Recognition of a bacterial PilZ domain-containing protein by a nanobody

The target is a bacterial PilZ domain-containing protein, possibly a single domain of it, and the binder is a nanobody (VHH) of 125 residues.

Target sequence: MDKNRLIPGRRYLHVRQCMIGGILHEAERWIRCVDVTATGAVFSRDYEAPFELTDAQIARELREGHDR

Starting nanobody: QVQLVETGGGLVQAGGSLRLSCAASGRILSDTAFAWFRQAPGTEREFVALIFHAGNTFYADSVKGRFVISRDNDKNMAYLQMNSLKSEDTAIYYCGAIEPGPGRNYYAAEDYDYWGQGTQVTVSS

Structure prediction before any mutation:
């Protein structure tokens, strides 16, 4: 998704590809935008420590979602 | 190139309140996050509270519900309102600043870019 459409406080679907047994799988999780930065954006999930995704990861791995 | 100065420490009775201030000066990037850490004698710096530029906050379990971190982005100030103080809260309190980035551990003191000199908080019983 476009980084410029991120709104702090909103949740987004984070989709990552991973290899399990030589087969490509997609893993999905909801994450909340905490802040937008010069190099990416900061997110949090549940009670976990905050983490950053880069501009490239946001473009490739985030989806606009409506978790309501 | 960023300087941080803490004020507001002092002696307070258990159950009391205290408000710490952190004044940041120099070349402060707009995405800078601020945190409070504390250190008692013989211990390592312990994470207390964290605030991002957009205002989202995170707290150590030991202070949730008692401490409130806030910031004034126009003045480059961060604050820690400490309520219901306990003797266990006695420590030197440090304001830290961290530039967000991939792989940053915001709860680890070694990942912070700038520190103040600290302000003493003493809670008497």
């Amino acid at each position: 998704m476009d980084k410029n459409r991120l709104i702090p406080g909103r949740r987004y679907l984070h989709v990552r590809q991973c290899m399990i047994g030589g087969i490509l799988h997609e893993a999905e999780r909801w994450i909340r935008c905490v802040d937008v930065t010069a190099t990416g954006a900061v997110f949090s999930r549940d009670y976990e420590a905050p983490f950053e995704l880069t501009d490239a990861q946001i473009a490739r791995e985030l989806r606009e979602g409506h978790d309501r | 190139q960023v300087q941080l100065v803490e004020t507001g420490g002092g002696l307070v009775q258990a159950g009391g309140s205290l408000r710490l201030s952190c004044a940041a000066s120099g070349r402060i990037l707009s995405d800078t996050a601020f945190a409070w850490f504390r250190q008692a004698p013989g211990t390592e710096r312990e994470f207390v509270a964290l605030i991002f530029h957009a205002g989202n906050t995170f707290y150590a379990d030991s202070v949730k519900g008692r401490f409130v971190i806030s910031r004034d982005n126009d003045k480059n100030m961060a604050y820690l309102q400490m309520n219901s103080l306990k003797s266990e809260d006695t420590a030197i309190y440090y304001c830290g600043a961290i530039e967000p980035g991939p792989g940053r551990n915001y709860y680890a003191a070694e990942d912070y870019d700038y520190w103040g000199q600290g302000t003493q908080v003493t809670v008497s019983s």

Residues are numbered sequentially along each chain, without an antibody numbering scheme. The site on the target combines strand residues, including Val34, Asp35, Val42, Ser44 and Glu52, with loop residues such as Pro8, Thr37, Ala38, Ala49 and Pro50. It thus offers nonpolar surface alongside polar and acidic groups, and the starting nanobody meets it with all three complementarity-determining loops (CDR1 to CDR3). All structures and outcomes described here are computed from predicted interfaces, and none is measured. Each variant is compared with the parent sequence, meaning the best design up to that point.

(1) F52G, in CDR2, ranks far worse than the parent sequence. The ring of binder Phe52 lies against target Val34, Asp35, Val42 and Pro50. Glycine removes the whole side chain, and the nanobody can no longer be placed on the target with confidence. The ring probably anchors the complex by covering this largely nonpolar patch, and Phe52 is kept.

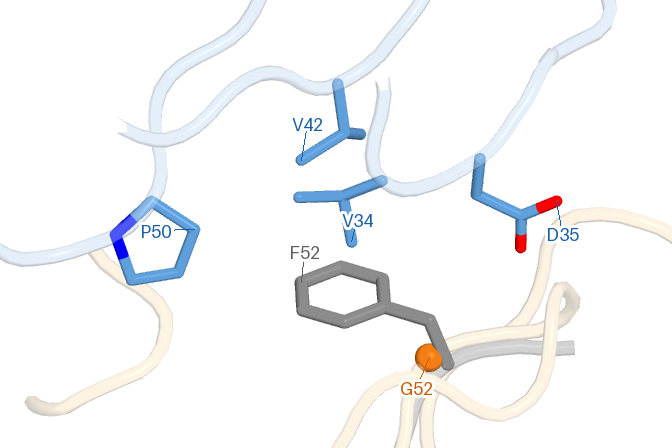
F52G laid onto the earlier design's pose, with the old side chain in gray, the new residue in orange and target Val34, Asp35, Val42 and Pro50 in blue. The close-ups each come from a single predicted structure, whose polar contacts are dashed; the text follows the consensus of the predictions, so the two can differ.

(2) With Y107V, in CDR3, the nanobody is much less likely to bind, by the model. Binder Tyr107 rests on the target loop at Ala49 and Pro50, whereas the valine variant yields no reliable binding geometry. Valine is nonpolar, but its short, branched side chain may be unable to reach the surface that the ring covers. The change is discarded.

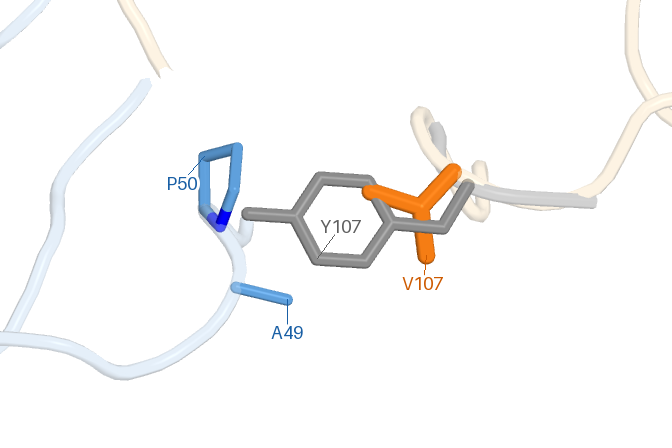
Y107V beside target Ala49 and Pro50.

(3) H53R, in CDR2, leaves the ranking about the same. Binder His53 makes a backbone hydrogen bond to target Asp35. Arginine keeps it, lies against Asp35, forms a salt bridge with it and hydrogen-bonds to the backbone of target Val36. These additions bring no net gain, perhaps because ordering a flexible, charged side chain and stripping its water costs as much as they return. His53 stays.

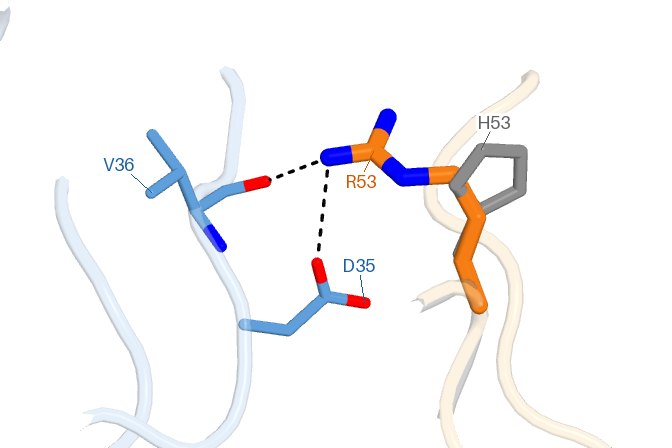
H53R with target Asp35 and Val36.

(4) The modelled interface deteriorates sharply with F52V. Where binder Phe52 spans the target patch from Val34 to Pro50, valine leaves the complex without a dependable predicted arrangement, as glycine does. Hydrophobic character alone appears insufficient here, and the size or flat shape of the ring is likely to matter. The parent sequence is unchanged.

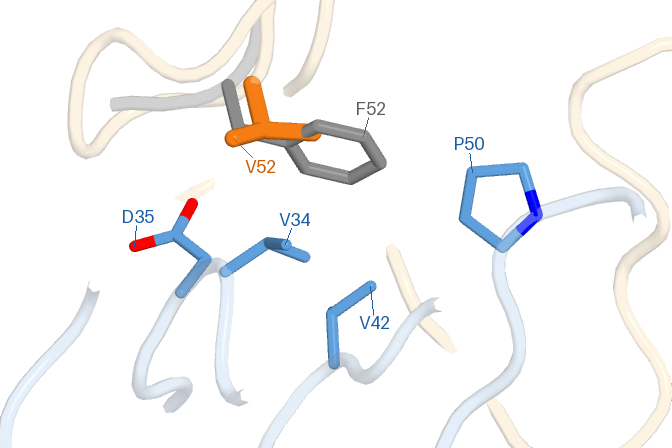
F52V among target Val34, Asp35, Val42 and Pro50.

(5) Y106F, in CDR3, ranks better and is carried forward. Binder Tyr106 contacts target Pro50, and phenylalanine keeps that contact while also reaching target Val42. The two side chains differ only by a hydroxyl group, which is costly to bury without a hydrogen-bond partner. Its removal plausibly lets the ring settle more closely into the nonpolar patch.

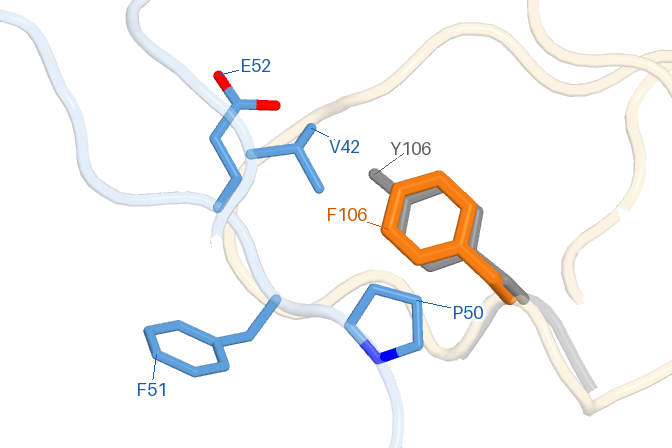
Y106F with target Val42, Pro50, Phe51 and Glu52.

(6) G103K, also in CDR3, is expected to leave affinity essentially unchanged. Neither glycine nor lysine at this binder position makes a persistent contact with the target. A positive charge seems to offer little without a partner, even when the site contains acidic residues. The parent sequence retains Gly103.

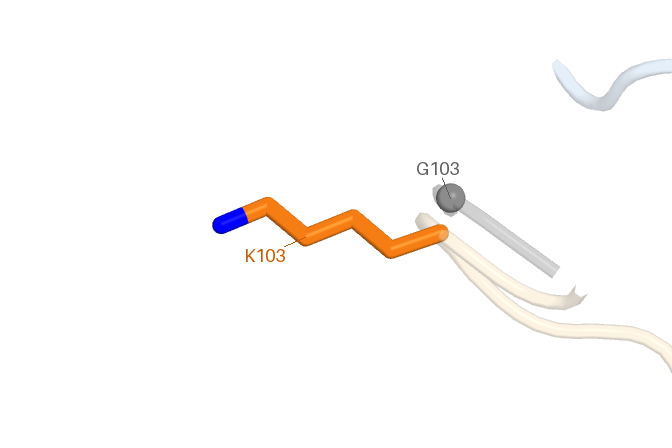
G103K, with no target residue close enough to be drawn.

(7) The modelled interface improves with N56M, in CDR2, and this variant becomes the parent sequence. Binder Asn56 touches target Val34 and hydrogen-bonds to its backbone. Methionine gives up that bond but lies against both Val34 and Arg32 of the target. Its long, flexible side chain suits valine and the aliphatic stem of arginine, so better nonpolar packing may outweigh the lost hydrogen bond.

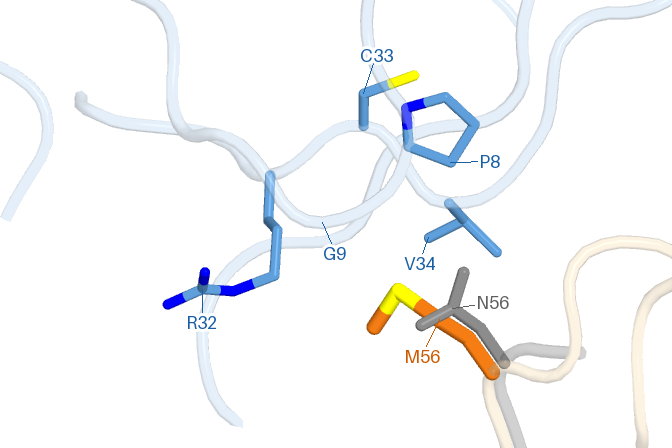
N56M near target Pro8, Gly9, Arg32, Cys33 and Val34.

(8) R104G, in CDR3, ranks worse and is not adopted. Neither residue at binder position 104 holds a steady contact with the target, and binder Phe58 even gains one with target Tyr47, so the contacts do not explain the result. Glycine may loosen the loop, or the lost charge may weaken a longer-range attraction to the site.

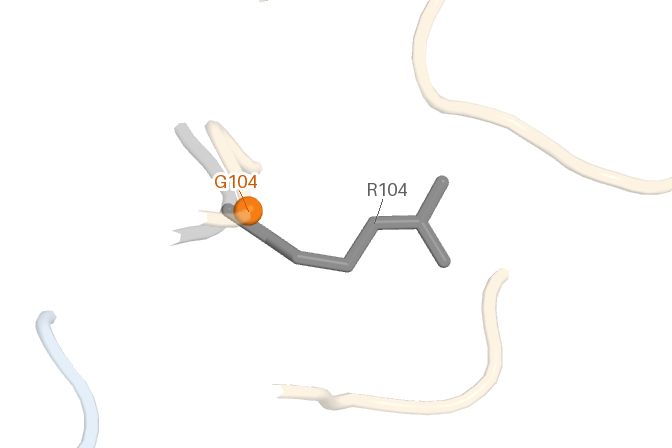
R104G, with no target residue near enough to appear.

(9) L50I, in CDR2, makes no appreciable difference to the ranking. Binder Leu50 touches target Pro50. Isoleucine has no lasting contact of its own, while binder Phe106 picks up one with target Phe51. The loss and gain may offset each other, or both may be minor. Leu50 remains in the parent sequence.

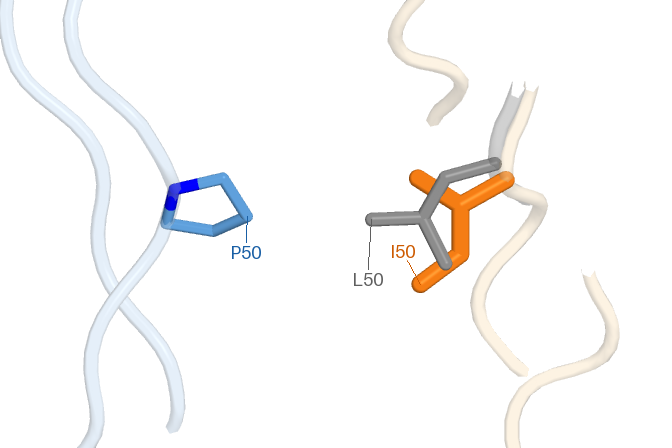
L50I beside target Pro50.

(10) A54G, in CDR2, is expected to reduce affinity. Binder Ala54 fits against target Pro8 and Asp35 and makes a backbone hydrogen bond to Asp35. Glycine preserves the bond but loses the packing. Even a methyl group appears useful here, by filling a small space and perhaps by restraining the backbone, and alanine is retained.

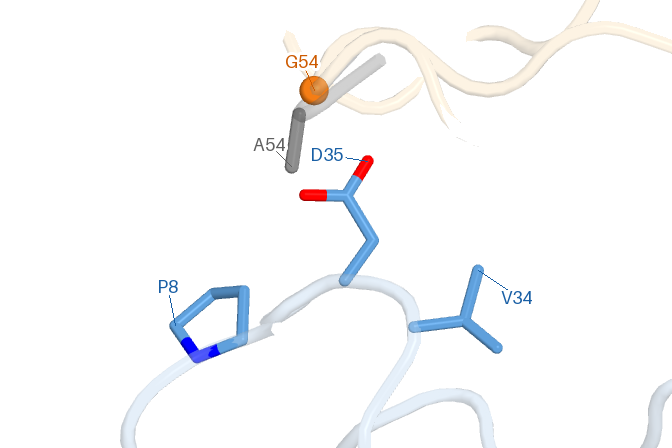
A54G with target Pro8, Val34 and Asp35.

(11) With G101T, in CDR3, the modelled interface deteriorates. The backbone hydrogen bond from binder position 101 to target Glu52 survives, and binder Pro102 gains contact with the same glutamate. No lost contact accounts for the decline. One possibility is that the loop prefers a backbone shape that glycine adopts more easily. Gly101 stays.

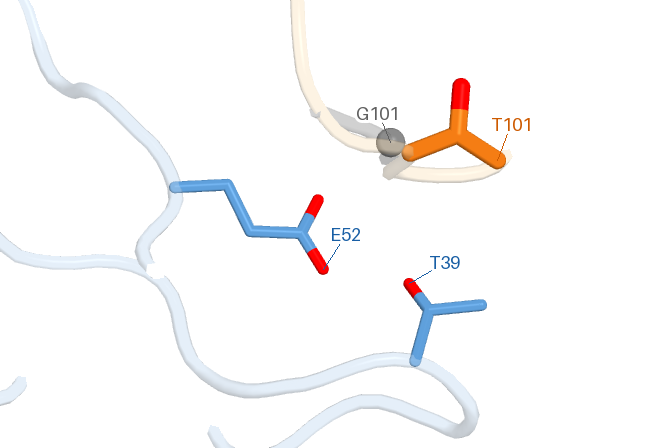
G101T near target Thr39 and Glu52.

(12) Y107W ranks worse than the parent sequence. Binder Tyr107 covers target Ala49 and Pro50, while tryptophan lies on Glu48 and Ala49 instead. The larger ring thus trades a proline, a good stacking partner for aromatic side chains, for a charged residue. Together with Y107V, this suggests that tyrosine is well sized for this loop, and it is kept.

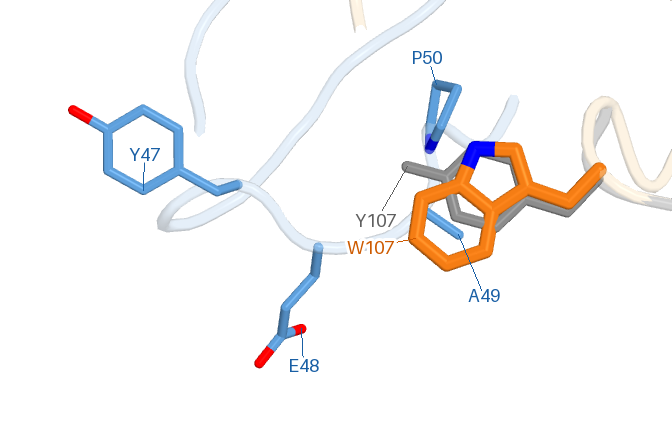
Y107W alongside target Tyr47, Glu48, Ala49 and Pro50.

(13) By the model, A54K makes the nanobody much less likely to bind. Like alanine, lysine touches target Pro8 and Asp35 and keeps the backbone hydrogen bond, so the contacts alone give no explanation. No salt bridge to Asp35 appears, and a long, charged side chain may be hard to accommodate here. With glycine also unfavorable, the position seems suited to a small side chain, and Ala54 remains.

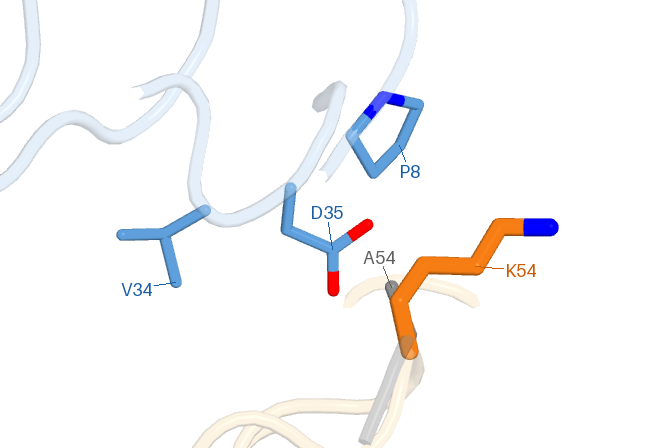
A54K with target Pro8, Val34 and Asp35.

(14) P102R, in CDR3, is expected to enhance affinity and enters the parent sequence. Binder Pro102 rests on target Thr54, whereas arginine only grazes target Glu52. The larger differences lie nearby: binder Gly103 and Arg104 gain backbone hydrogen bonds to Glu52, and Arg104 also packs against it, while binder Pro100 loses contact with target Val42. The benefit is probably indirect, with the removal of a rigid proline letting the loop rearrange around the glutamate. The added positive charge may also help.

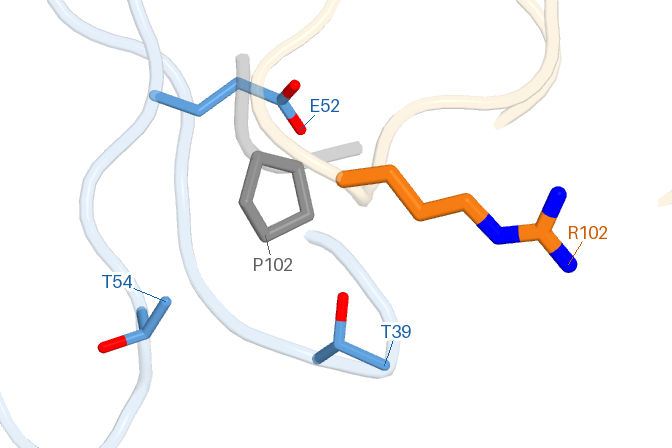
P102R near target Thr39, Glu52 and Thr54.

(15) F106L causes a large deterioration of the modelled interface and is dropped. In the current parent sequence, binder Phe106 contacts target Val42, Pro50 and Glu52, but leucine holds none of them steadily. Binder Gly101 and Arg104 also lose their backbone hydrogen bonds to Glu52, and Arg104 its packing, although binder Arg102 gains a backbone bond there. The ring appears both to cover the nonpolar patch and to support the neighboring stretch of CDR3.

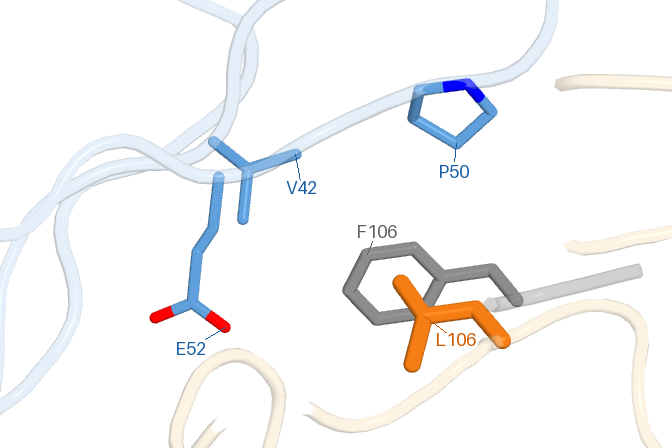
F106L with target Val42, Pro50 and Glu52.

(16) F52W ranks far worse. The fit of binder Phe52 against target Val34, Asp35, Val42 and Pro50 gives way to a complex whose arrangement is uncertain. Tryptophan is aromatic but may be too bulky for this space. Since glycine and valine are also strongly disfavored, the position seems to require a close match in shape, and phenylalanine stays.

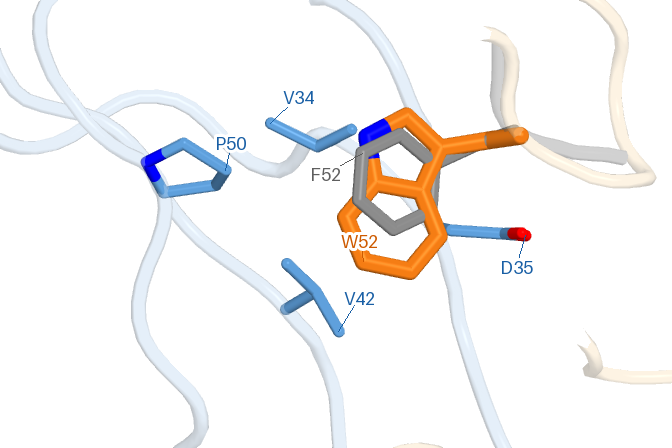
F52W among target Val34, Asp35, Val42 and Pro50.

(17) G101R is expected to reduce affinity and is not carried forward. Arginine maintains the backbone hydrogen bond to target Glu52, binder Arg102 gains another to that residue, and binder Pro100 regains contact with target Val42. These gains do not explain a worse outcome. Because threonine and arginine differ so much and both rank below glycine, the likelier cause is the loss of glycine's small size or backbone freedom.

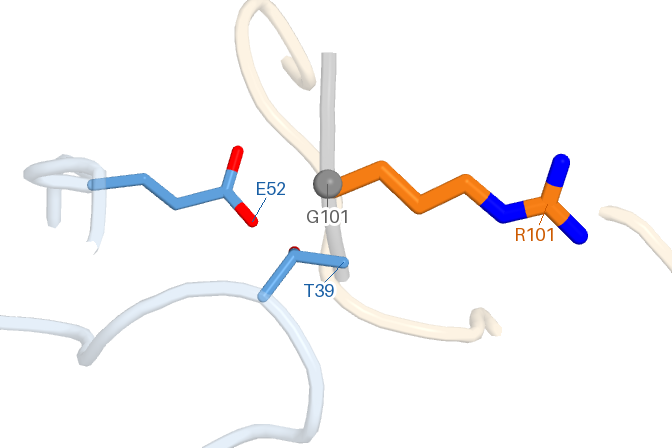
G101R near target Thr39 and Glu52.

The best design overall is N56M/P102R/Y106F. It ranks far better than the starting nanobody, and its interface is predicted with moderate confidence.

Final nanobody: QVQLVETGGGLVQAGGSLRLSCAASGRILSDTAFAWFRQAPGTEREFVALIFHAGMTFYADSVKGRFVISRDNDKNMAYLQMNSLKSEDTAIYYCGAIEPGRGRNFYAAEDYDYWGQGTQVTVSS

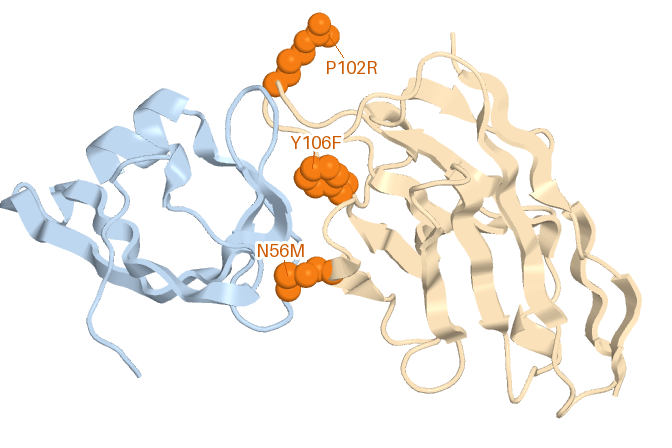
The whole final complex, with the target in pale blue, the binder in pale orange and the side chains that differ from the start as orange spheres.

Against this target, the predictions favor a binder that covers the nonpolar surface of Val34, Val42, Ala49 and Pro50 with well-fitted aromatic rings. On the binder, that means phenylalanine at 52 and 106 and tyrosine at 107. Around this core they favor alanine at 54, against target Pro8 and Asp35, and methionine at 56, which in the final model retains its contact with target Val34 but not Arg32. Binder Asp31, Phe58 and Pro100 also sit in the interface, but their preferences are untested.

The acidic target residues are held largely through backbone hydrogen bonds, Asp35 by binder positions 53 and 54, and Glu52 by positions 101, 103 and 104. In that CDR3 stretch the predictions favor glycine at 101, arginine over proline at 102 and arginine over glycine at 104. They argue against replacing the rings at 52, 106 or 107 with smaller nonaromatic residues, enlarging 52 or 107 to tryptophan, putting glycine or lysine at 54, and adding a side chain at 101. Extra positive charge at 53 or 103 brings no predicted benefit, so a close fit of the rings and a suitable loop shape appear to matter more than matching the target's charge.